Side-chain changes in a minibinder against LSm6

The binder covers a surface of the U6 snRNA-associated Sm-like protein LSm6 formed by a helix near the N terminus, a strand near the C terminus and the adjoining loops. In the starting design, a 93-residue minibinder, the first strand pairs with that target strand through backbone hydrogen bonds. All structures and binding effects described here come from computation rather than measurement.

Target sequence: MFPLESYKMSRRQTPSEFLKQIIGRPVVVKLNSGVDYRGVLACLDGYMNIALEQTEEYVNGQLKNKYGDAFIRGNNVLYISTQKRRI

Starting binder sequence: NDDEEYEEAIEKILEIIREIIEEILEALGEDESIIEIYISMLYEILADMDNGQLVFVRLPLSEDGTVNLDLAFIRDEDGKLYAFVNGVEITVN

Structure prediction before any mutation:
């Protein structure tokens, strides 16, 4: 049994609905391998397959490649984060 | 102060998530040693979130990757943290 039953359940946001909020925004996609992709989130599907624009590949914090459009298979994705605002 | 409140929210949310992961792994008969790795990773992600950031995390729980935990985090412009486990909001405070 999940402990969520003891908490208020007032809001729902499916993974698909959540990810739609970030389409068009700069993101970091962290893969299970530890590789990072930075780019603008162009689209995604229900299997976490991701299309990025203006894509850069980072390994161990170092830029390794630049791509235009890139496709990332969802089974490789660990997390997706919007990029921090530059101030 | 605000930094202490944010750290407290992280700790409360992660304790709930830890309990969820523990129950799932026990039901699957999977090794629970991954729990601390996942919780440590989540803490680092959450502690590094700026106001206005959104993060989505998928945690594989079974060896074959068929059982996953989907986590979504929002830090709003006021710095308040919202967390969702498989699409259901966890409310703390």
């Amino acid at each position: 049994m999940f402990p969520l039953e003891s908490y208020k359940m007032s809001r729902r946001q499916t993974p698909s609905e959540f990810l739609k909020q970030i389409i068009g925004r700069p993101v970091v996609v962290k893969l299970n391998s530890g590789v990072d992709y930075r780019g603008v989130l162009a689209c995604l599907d229900g299997y976490m397959n991701i299309a990025l624009e203006q894509t850069e590949e980072y390994v161990n914090g170092q830029l390794k490649n630049k791509y235009g459009d890139a496709f990332i298979r969802g089974n490789n994705v660990l997390y997706i984060s919007t990029q921090k605002r530059r101030i | 102060n605000d930094d202490e409140e944010y750290e407290e929210a992280i700790e409360k949310i992660l304790e709930i998530i830890r309990e969820i992961i523990e129950e799932i792994l026990e039901a699957l008969g999977e090794d629970e040693s991954i729990i601390e790795i996942y919780i440590s990773m989540l803490y680092e992600i959450l502690a590094d979130m700026d106001n206005g950031q959104l993060v989505f995390v998928r945690l594989p729980l079974s060896e074959d990757g068929t059982v996953n935990l989907d986590l979504a985090f929002i830090r709003d412009e006021d710095g308040k943290l919202y967390a969702f486990v498989n699409g259901v909001e966890i409310t703390v405070n």

Each variant is made from the best design so far, and its changes are carried forward only if predicted binding improves.

N51W and L54S, placed together in the starting design, are predicted to be unfavorable to binding. In the binder's first strand, L54 lies against target F18, Q21, I22 and T82. Serine keeps the backbone hydrogen bonding to T82 but packs only against F18, while tryptophan at loop position 51 loses a marginal contact with target R85. Reduced nonpolar cover is a plausible cause, though neither change is tested alone.

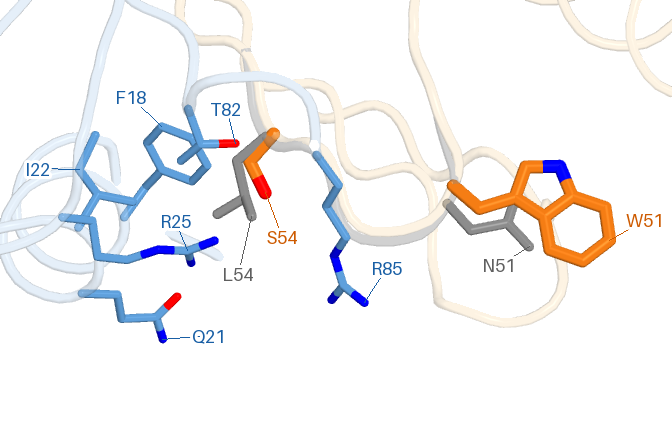
L54S and N51W near target F18, Q21, I22 and R85, with old side chains gray, new ones orange and target residues blue. Each close-up shows one of several predicted models, with close polar atoms joined by dashes; the description keeps to bonds found in a majority of the models.

If F56V and V88A are applied, binding is expected to go down. F56, also in the binder's first strand, contacts target P15, F18, L19 and M48, whereas the smaller valine reaches only P15 and L19. Alanine at loop position 88 gives up target M9, and the pose shifts. New contacts elsewhere apparently do not repay the lost hydrophobic packing.

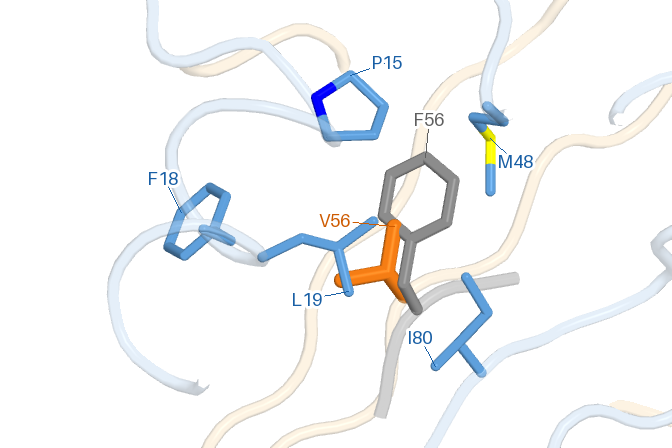
F56V among target P15, F18, L19 and M48.

The form with L54Y and F84W is predicted to perform better than the starting design. Tyrosine retains the contacts with target F18, Q21 and I22, and its broad ring may suit this helix face. In the binder's third strand, tryptophan stays against target Q13 and adds a hydrogen bond to the target R11 backbone, which a phenylalanine side chain cannot make. Binder I16 loses target Y7. Either change could supply the gain, and both are carried forward.

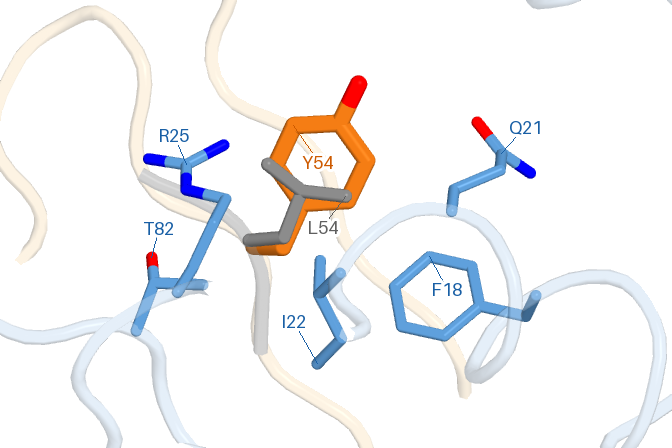
L54Y beside target F18, Q21, I22 and T82.

The variant with D50T and F56I is expected to bind far less avidly than the best design so far. Neutral threonine at loop position 50 still touches target K84 but forfeits the salt bridge. Isoleucine keeps target F18 and M48 while losing P15 and L19, so both charge pairing and packing may contribute.

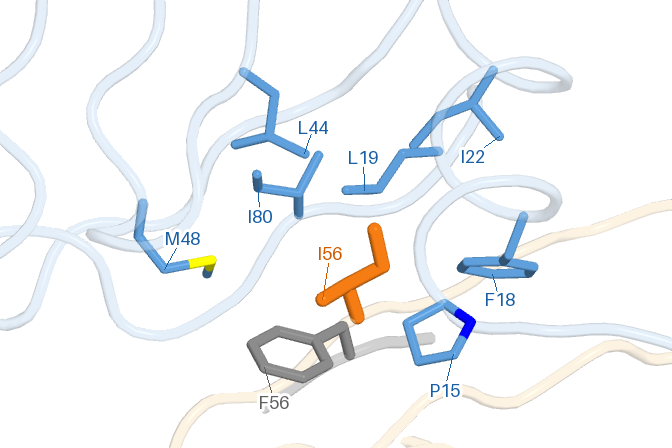
F56I with target P15, F18, L19 and M48.

F56L alone appears unfavorable to modelled binding. Leucine likewise holds target F18 and M48 but not P15 or L19. Despite some gains elsewhere, binder D70 leaves target P15, and binder G87 loses its backbone hydrogen bond to target Q13. Hydrophobicity seems insufficient here without the reach and flat shape of the ring.

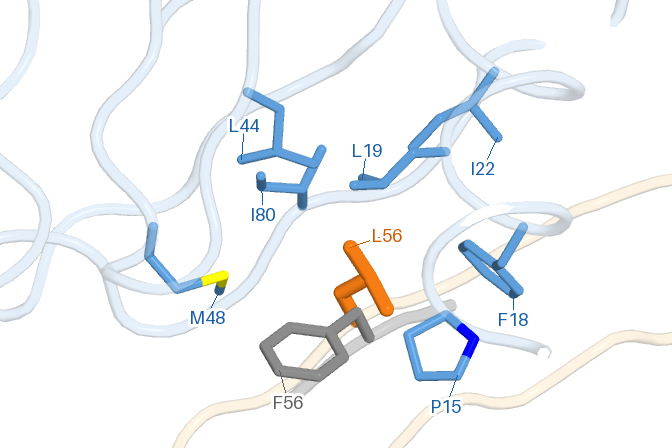
F56L among target P15, F18, L19 and M48.

With W84N and E89Y applied, predicted binding falls sharply. Asparagine hydrogen bonds to the backbone of target Q13 instead of R11 and touches target P15. Tyrosine at loop position 89 trades target S10 for Q13, and binder G87 loses its bond to Q13. The rearranged contacts seem a poor substitute for the old ones.

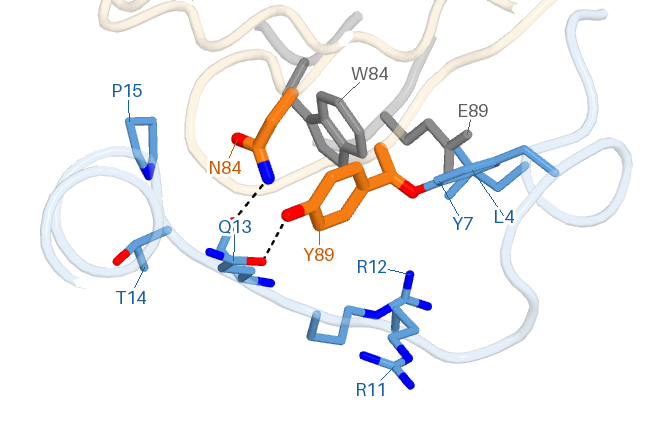
E89Y and W84N near target R11, Q13 and P15.

Against the target, the form with Y54W and F56L is computed to perform far worse than the best design so far. Tryptophan keeps the tyrosine's partners and adds packing against target T82, while leucine loses target P15 and M48 and gains packing against I80. The drop exceeds that of F56L alone, suggesting that tryptophan adds a cost in this combination.

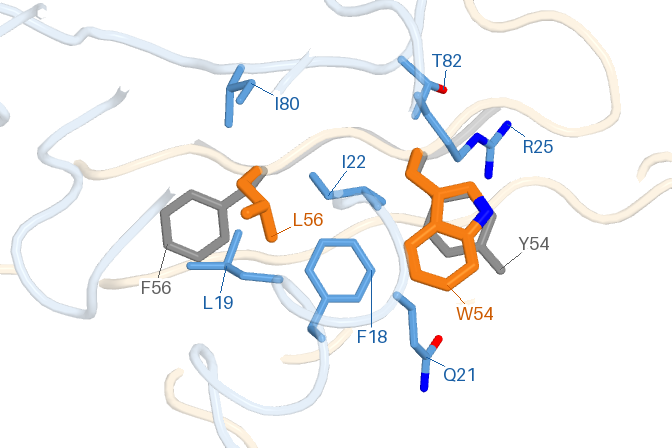
Y54W and F56L beside target F18, L19, I22 and T82.

The variant with F56L and A72E is predicted to bind far less avidly. In a shifted pose, leucine packs only against target M48. A72, in the binder's second strand, rests on target F18, whereas glutamate merely grazes target P15 and S16. A charge beside this nonpolar patch probably compounds the cost of F56L.

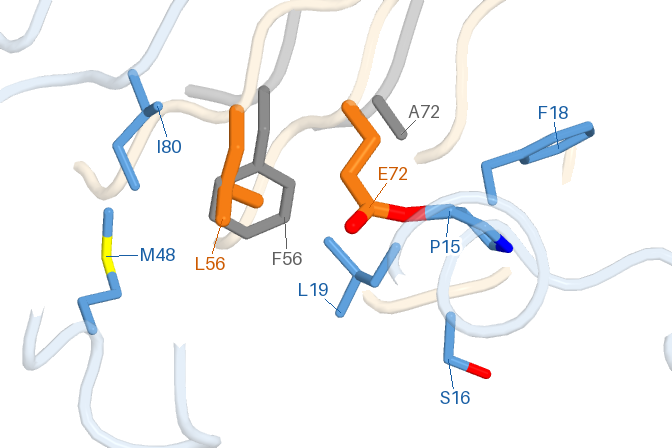
F56L and A72E with target P15, S16, F18 and M48.

Together, I45V and E89T are modelled as strongly unfavorable to binding. Valine in the binder's second helix still meets target Y79, but threonine loses target S10 and finds no stable partner. The pose shifts, and binder G87 loses its bond to target Q13. A disturbed loop or thinner packing against Y79 could be responsible.

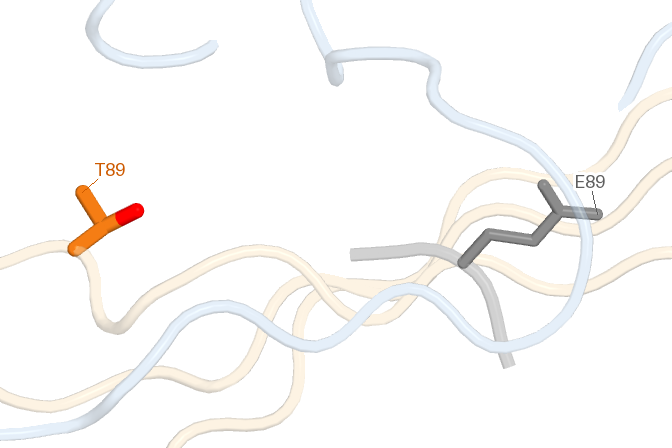
E89T, with the old binder laid onto the new pose.

If A72L and E89T are introduced, binding is expected to drop steeply. Leucine maintains the contact with target F18, while threonine again leaves target S10. The binder moves, parting its D70 from target P15 and breaking the bond from its G87 to target Q13. Crowding at position 72 is possible, but cannot be separated from the loss of glutamate.

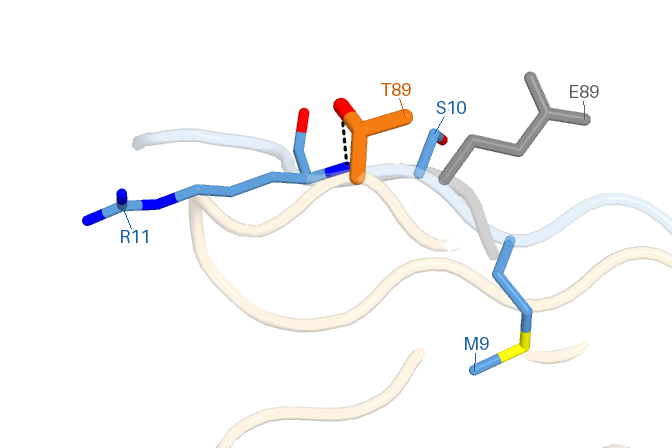
E89T near target M9, S10 and R11, with the old binder laid onto the new pose.

The form with F56V and V57I performs far worse in prediction than the best design so far. Valine contacts target F18, L19 and M48 but misses P15, and the neighboring isoleucine remains on target Y79. Binder D70 and G87 also lose their partners, as with F56L, consistent with a role for the ring in seating the binder.

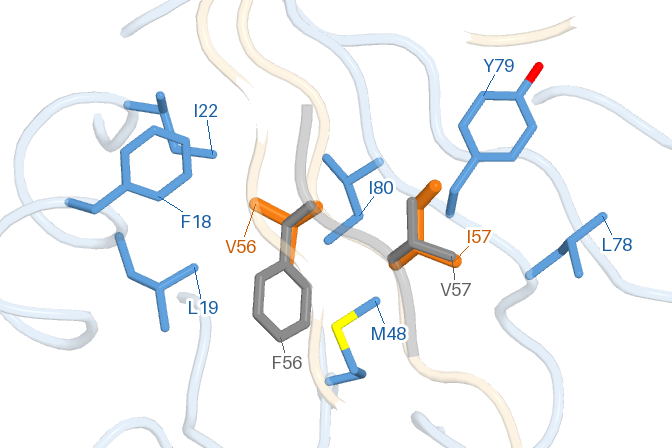
F56V and V57I beside target F18, L19, M48 and Y79.

The F56R variant is expected to bind much less avidly. Arginine keeps target M48 and hydrogen bonds to the target G46 backbone, but abandons P15, F18 and L19 as the pose shifts. A flexible, charged side chain appears poorly matched to this hydrophobic surface.

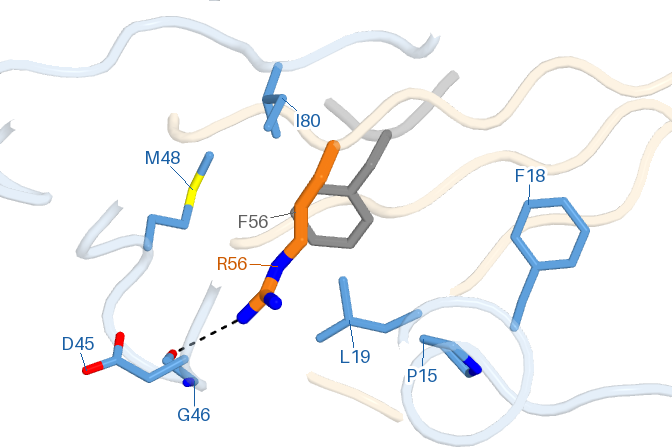
F56R with target P15, F18, L19, G46 and M48.

Combining F56D and I74V is predicted to be highly unfavorable to binding. Binder F56 and second-strand I74 both contact target F18 beforehand. The variant cannot be placed reliably on the target, so its contacts are unknown, although burying aspartate among nonpolar residues would probably be costly.

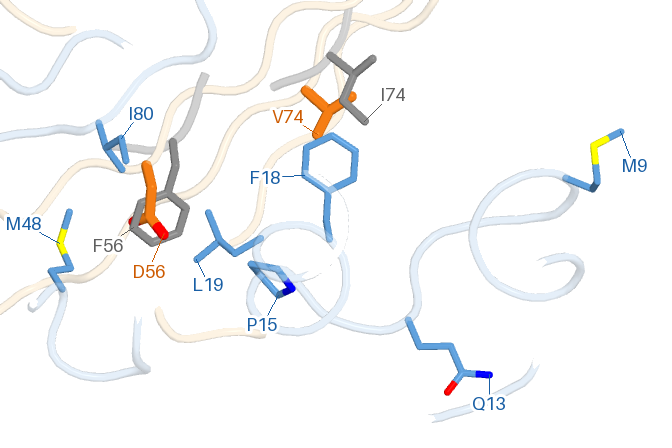
F56D and I74V with target P15, F18, L19 and M48.

If V57M is applied, computed binding goes down. Methionine touches target Y79 as valine does. Binder R58 gains a hydrogen bond to the target G46 backbone, while binder G87 loses its bond to target Q13. The local contacts do not explain the decline, though valine's preference for strands may matter.

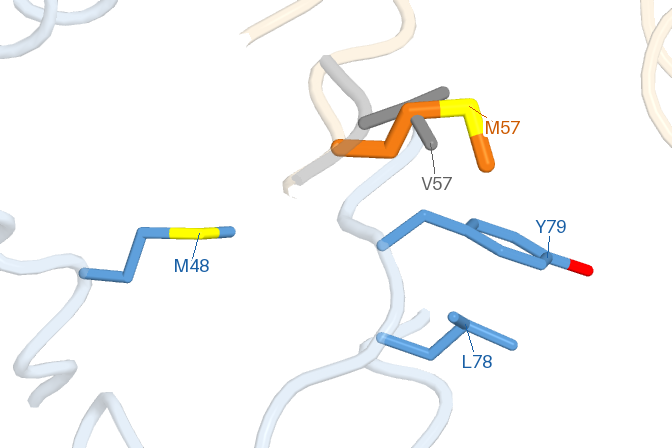
V57M near target M48, L78 and Y79.

Against the target, the N86D form is predicted to outperform the best design so far. Asparagine at this loop position has no lasting target contact, and aspartate only brushes target L4. Binder E89 gains contact with target R11. Added negative charge might suit that arginine-bearing target loop, but the contacts offer no firm explanation. N86D is carried forward.

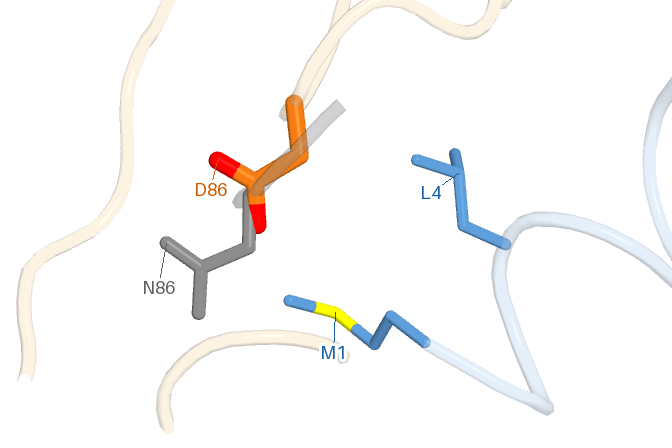
N86D near target M1 and L4.

The variant with E19W and V85I is expected to bind less avidly than the design now carrying N86D. Tryptophan in the binder's first helix reaches target M1, where glutamate has no stable partner, but isoleucine in the third strand loses target L4. Binder Q53, D70 and W84 also lose contacts, and these losses may outweigh the gain at the target's terminus.

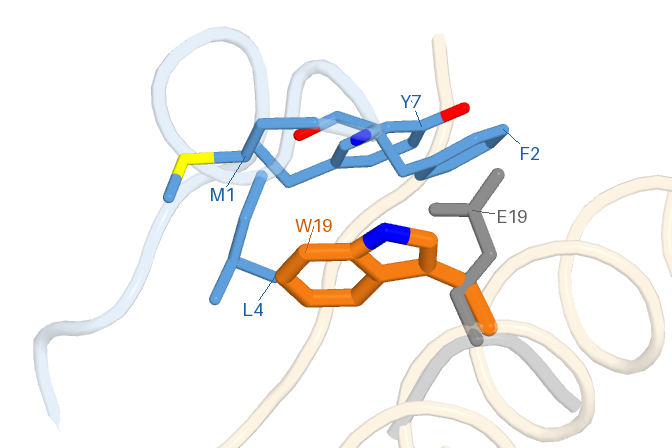
E19W beside target M1, F2, L4 and Y7.

R58F and D70A together appear strongly unfavorable to predicted binding. Phenylalanine in the binder's first strand preserves the contact with target M48, but the backbone hydrogen bond to target L78 disappears. Alanine in the second strand no longer reaches target P15. Frayed strand pairing may account for part of the decline.

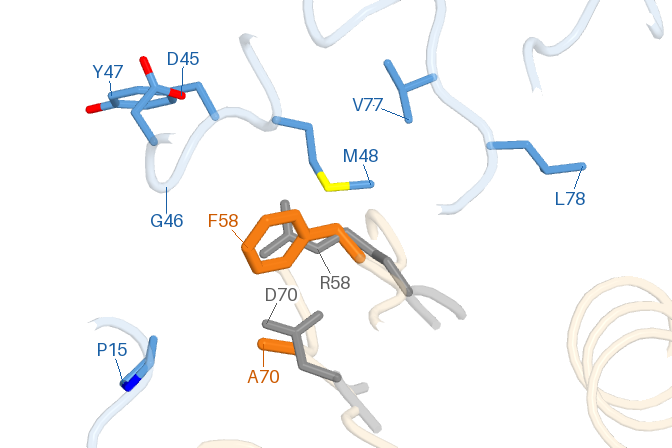
R58F and D70A with target P15, M48 and L78.

If I45L and V55L are applied, binding is predicted to go up. Leucine at helix position 45 stays against target Y79. At first-strand position 55, leucine retains target S81 and also reaches Y79, although binder Q53 loses a hydrogen bond to S81. Fuller packing around the target tyrosine may explain the gain, and both changes are carried forward.

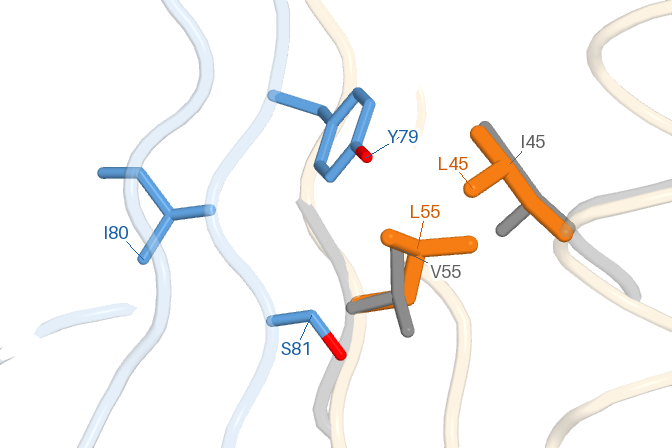
V55L and I45L beside target Y79, I80 and S81.

The form with F56Y and G87Y is modelled to perform far worse than the best design so far. Tyrosine at 56 keeps the phenylalanine's contacts, but tyrosine at loop position 87 loses the backbone hydrogen bond to target Q13. The pose shifts, and binder E89 loses its backbone bond to target R11. The loop may need glycine's flexibility, though a cost from the new hydroxyl at 56 cannot be excluded.

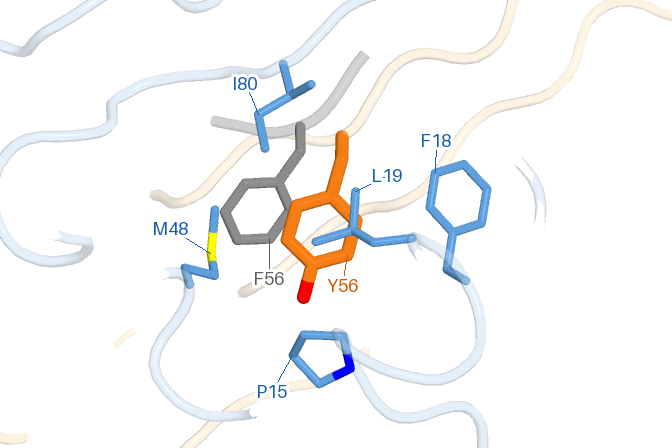
F56Y among target P15, F18, L19 and M48.

The best design overall carries I45L, L54Y, V55L, F84W and N86D. It is predicted to bind far better than the starting design, with a confidently modelled interface.

Final binder sequence: NDDEEYEEAIEKILEIIREIIEEILEALGEDESIIEIYISMLYELLADMDNGQYLFVRLPLSEDGTVNLDLAFIRDEDGKLYAWVDGVEITVN

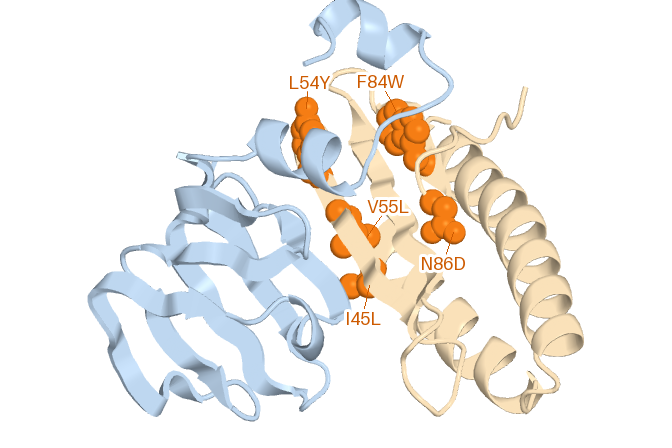
The whole final complex, with the target pale blue, the binder pale orange and side chains that differ from the start as orange spheres.

The predictions favor a binder strand whose backbone at positions 54, 56 and 58 pairs with target T82, I80 and L78. The clearest side-chain preference is for phenylalanine at 56, against target P15, F18, L19 and M48. Single changes also favor valine over methionine at 57 and aspartate over asparagine at 86. Paired changes support tyrosine at 54 over the target helix with tryptophan at 84 beside target Q13, and leucines at 45 and 55 around target Y79.

The favored design also keeps binder D50 paired with target K84, a small A72 against target F18, D70 by target P15, and G87 and E89 along target Q13 and R11, although these positions are never varied alone. The predictions argue against aliphatic or charged replacements at 56 and, less directly, against serine or tryptophan at 54, bulk or charge at 72, and changes that break backbone hydrogen bonds to the target.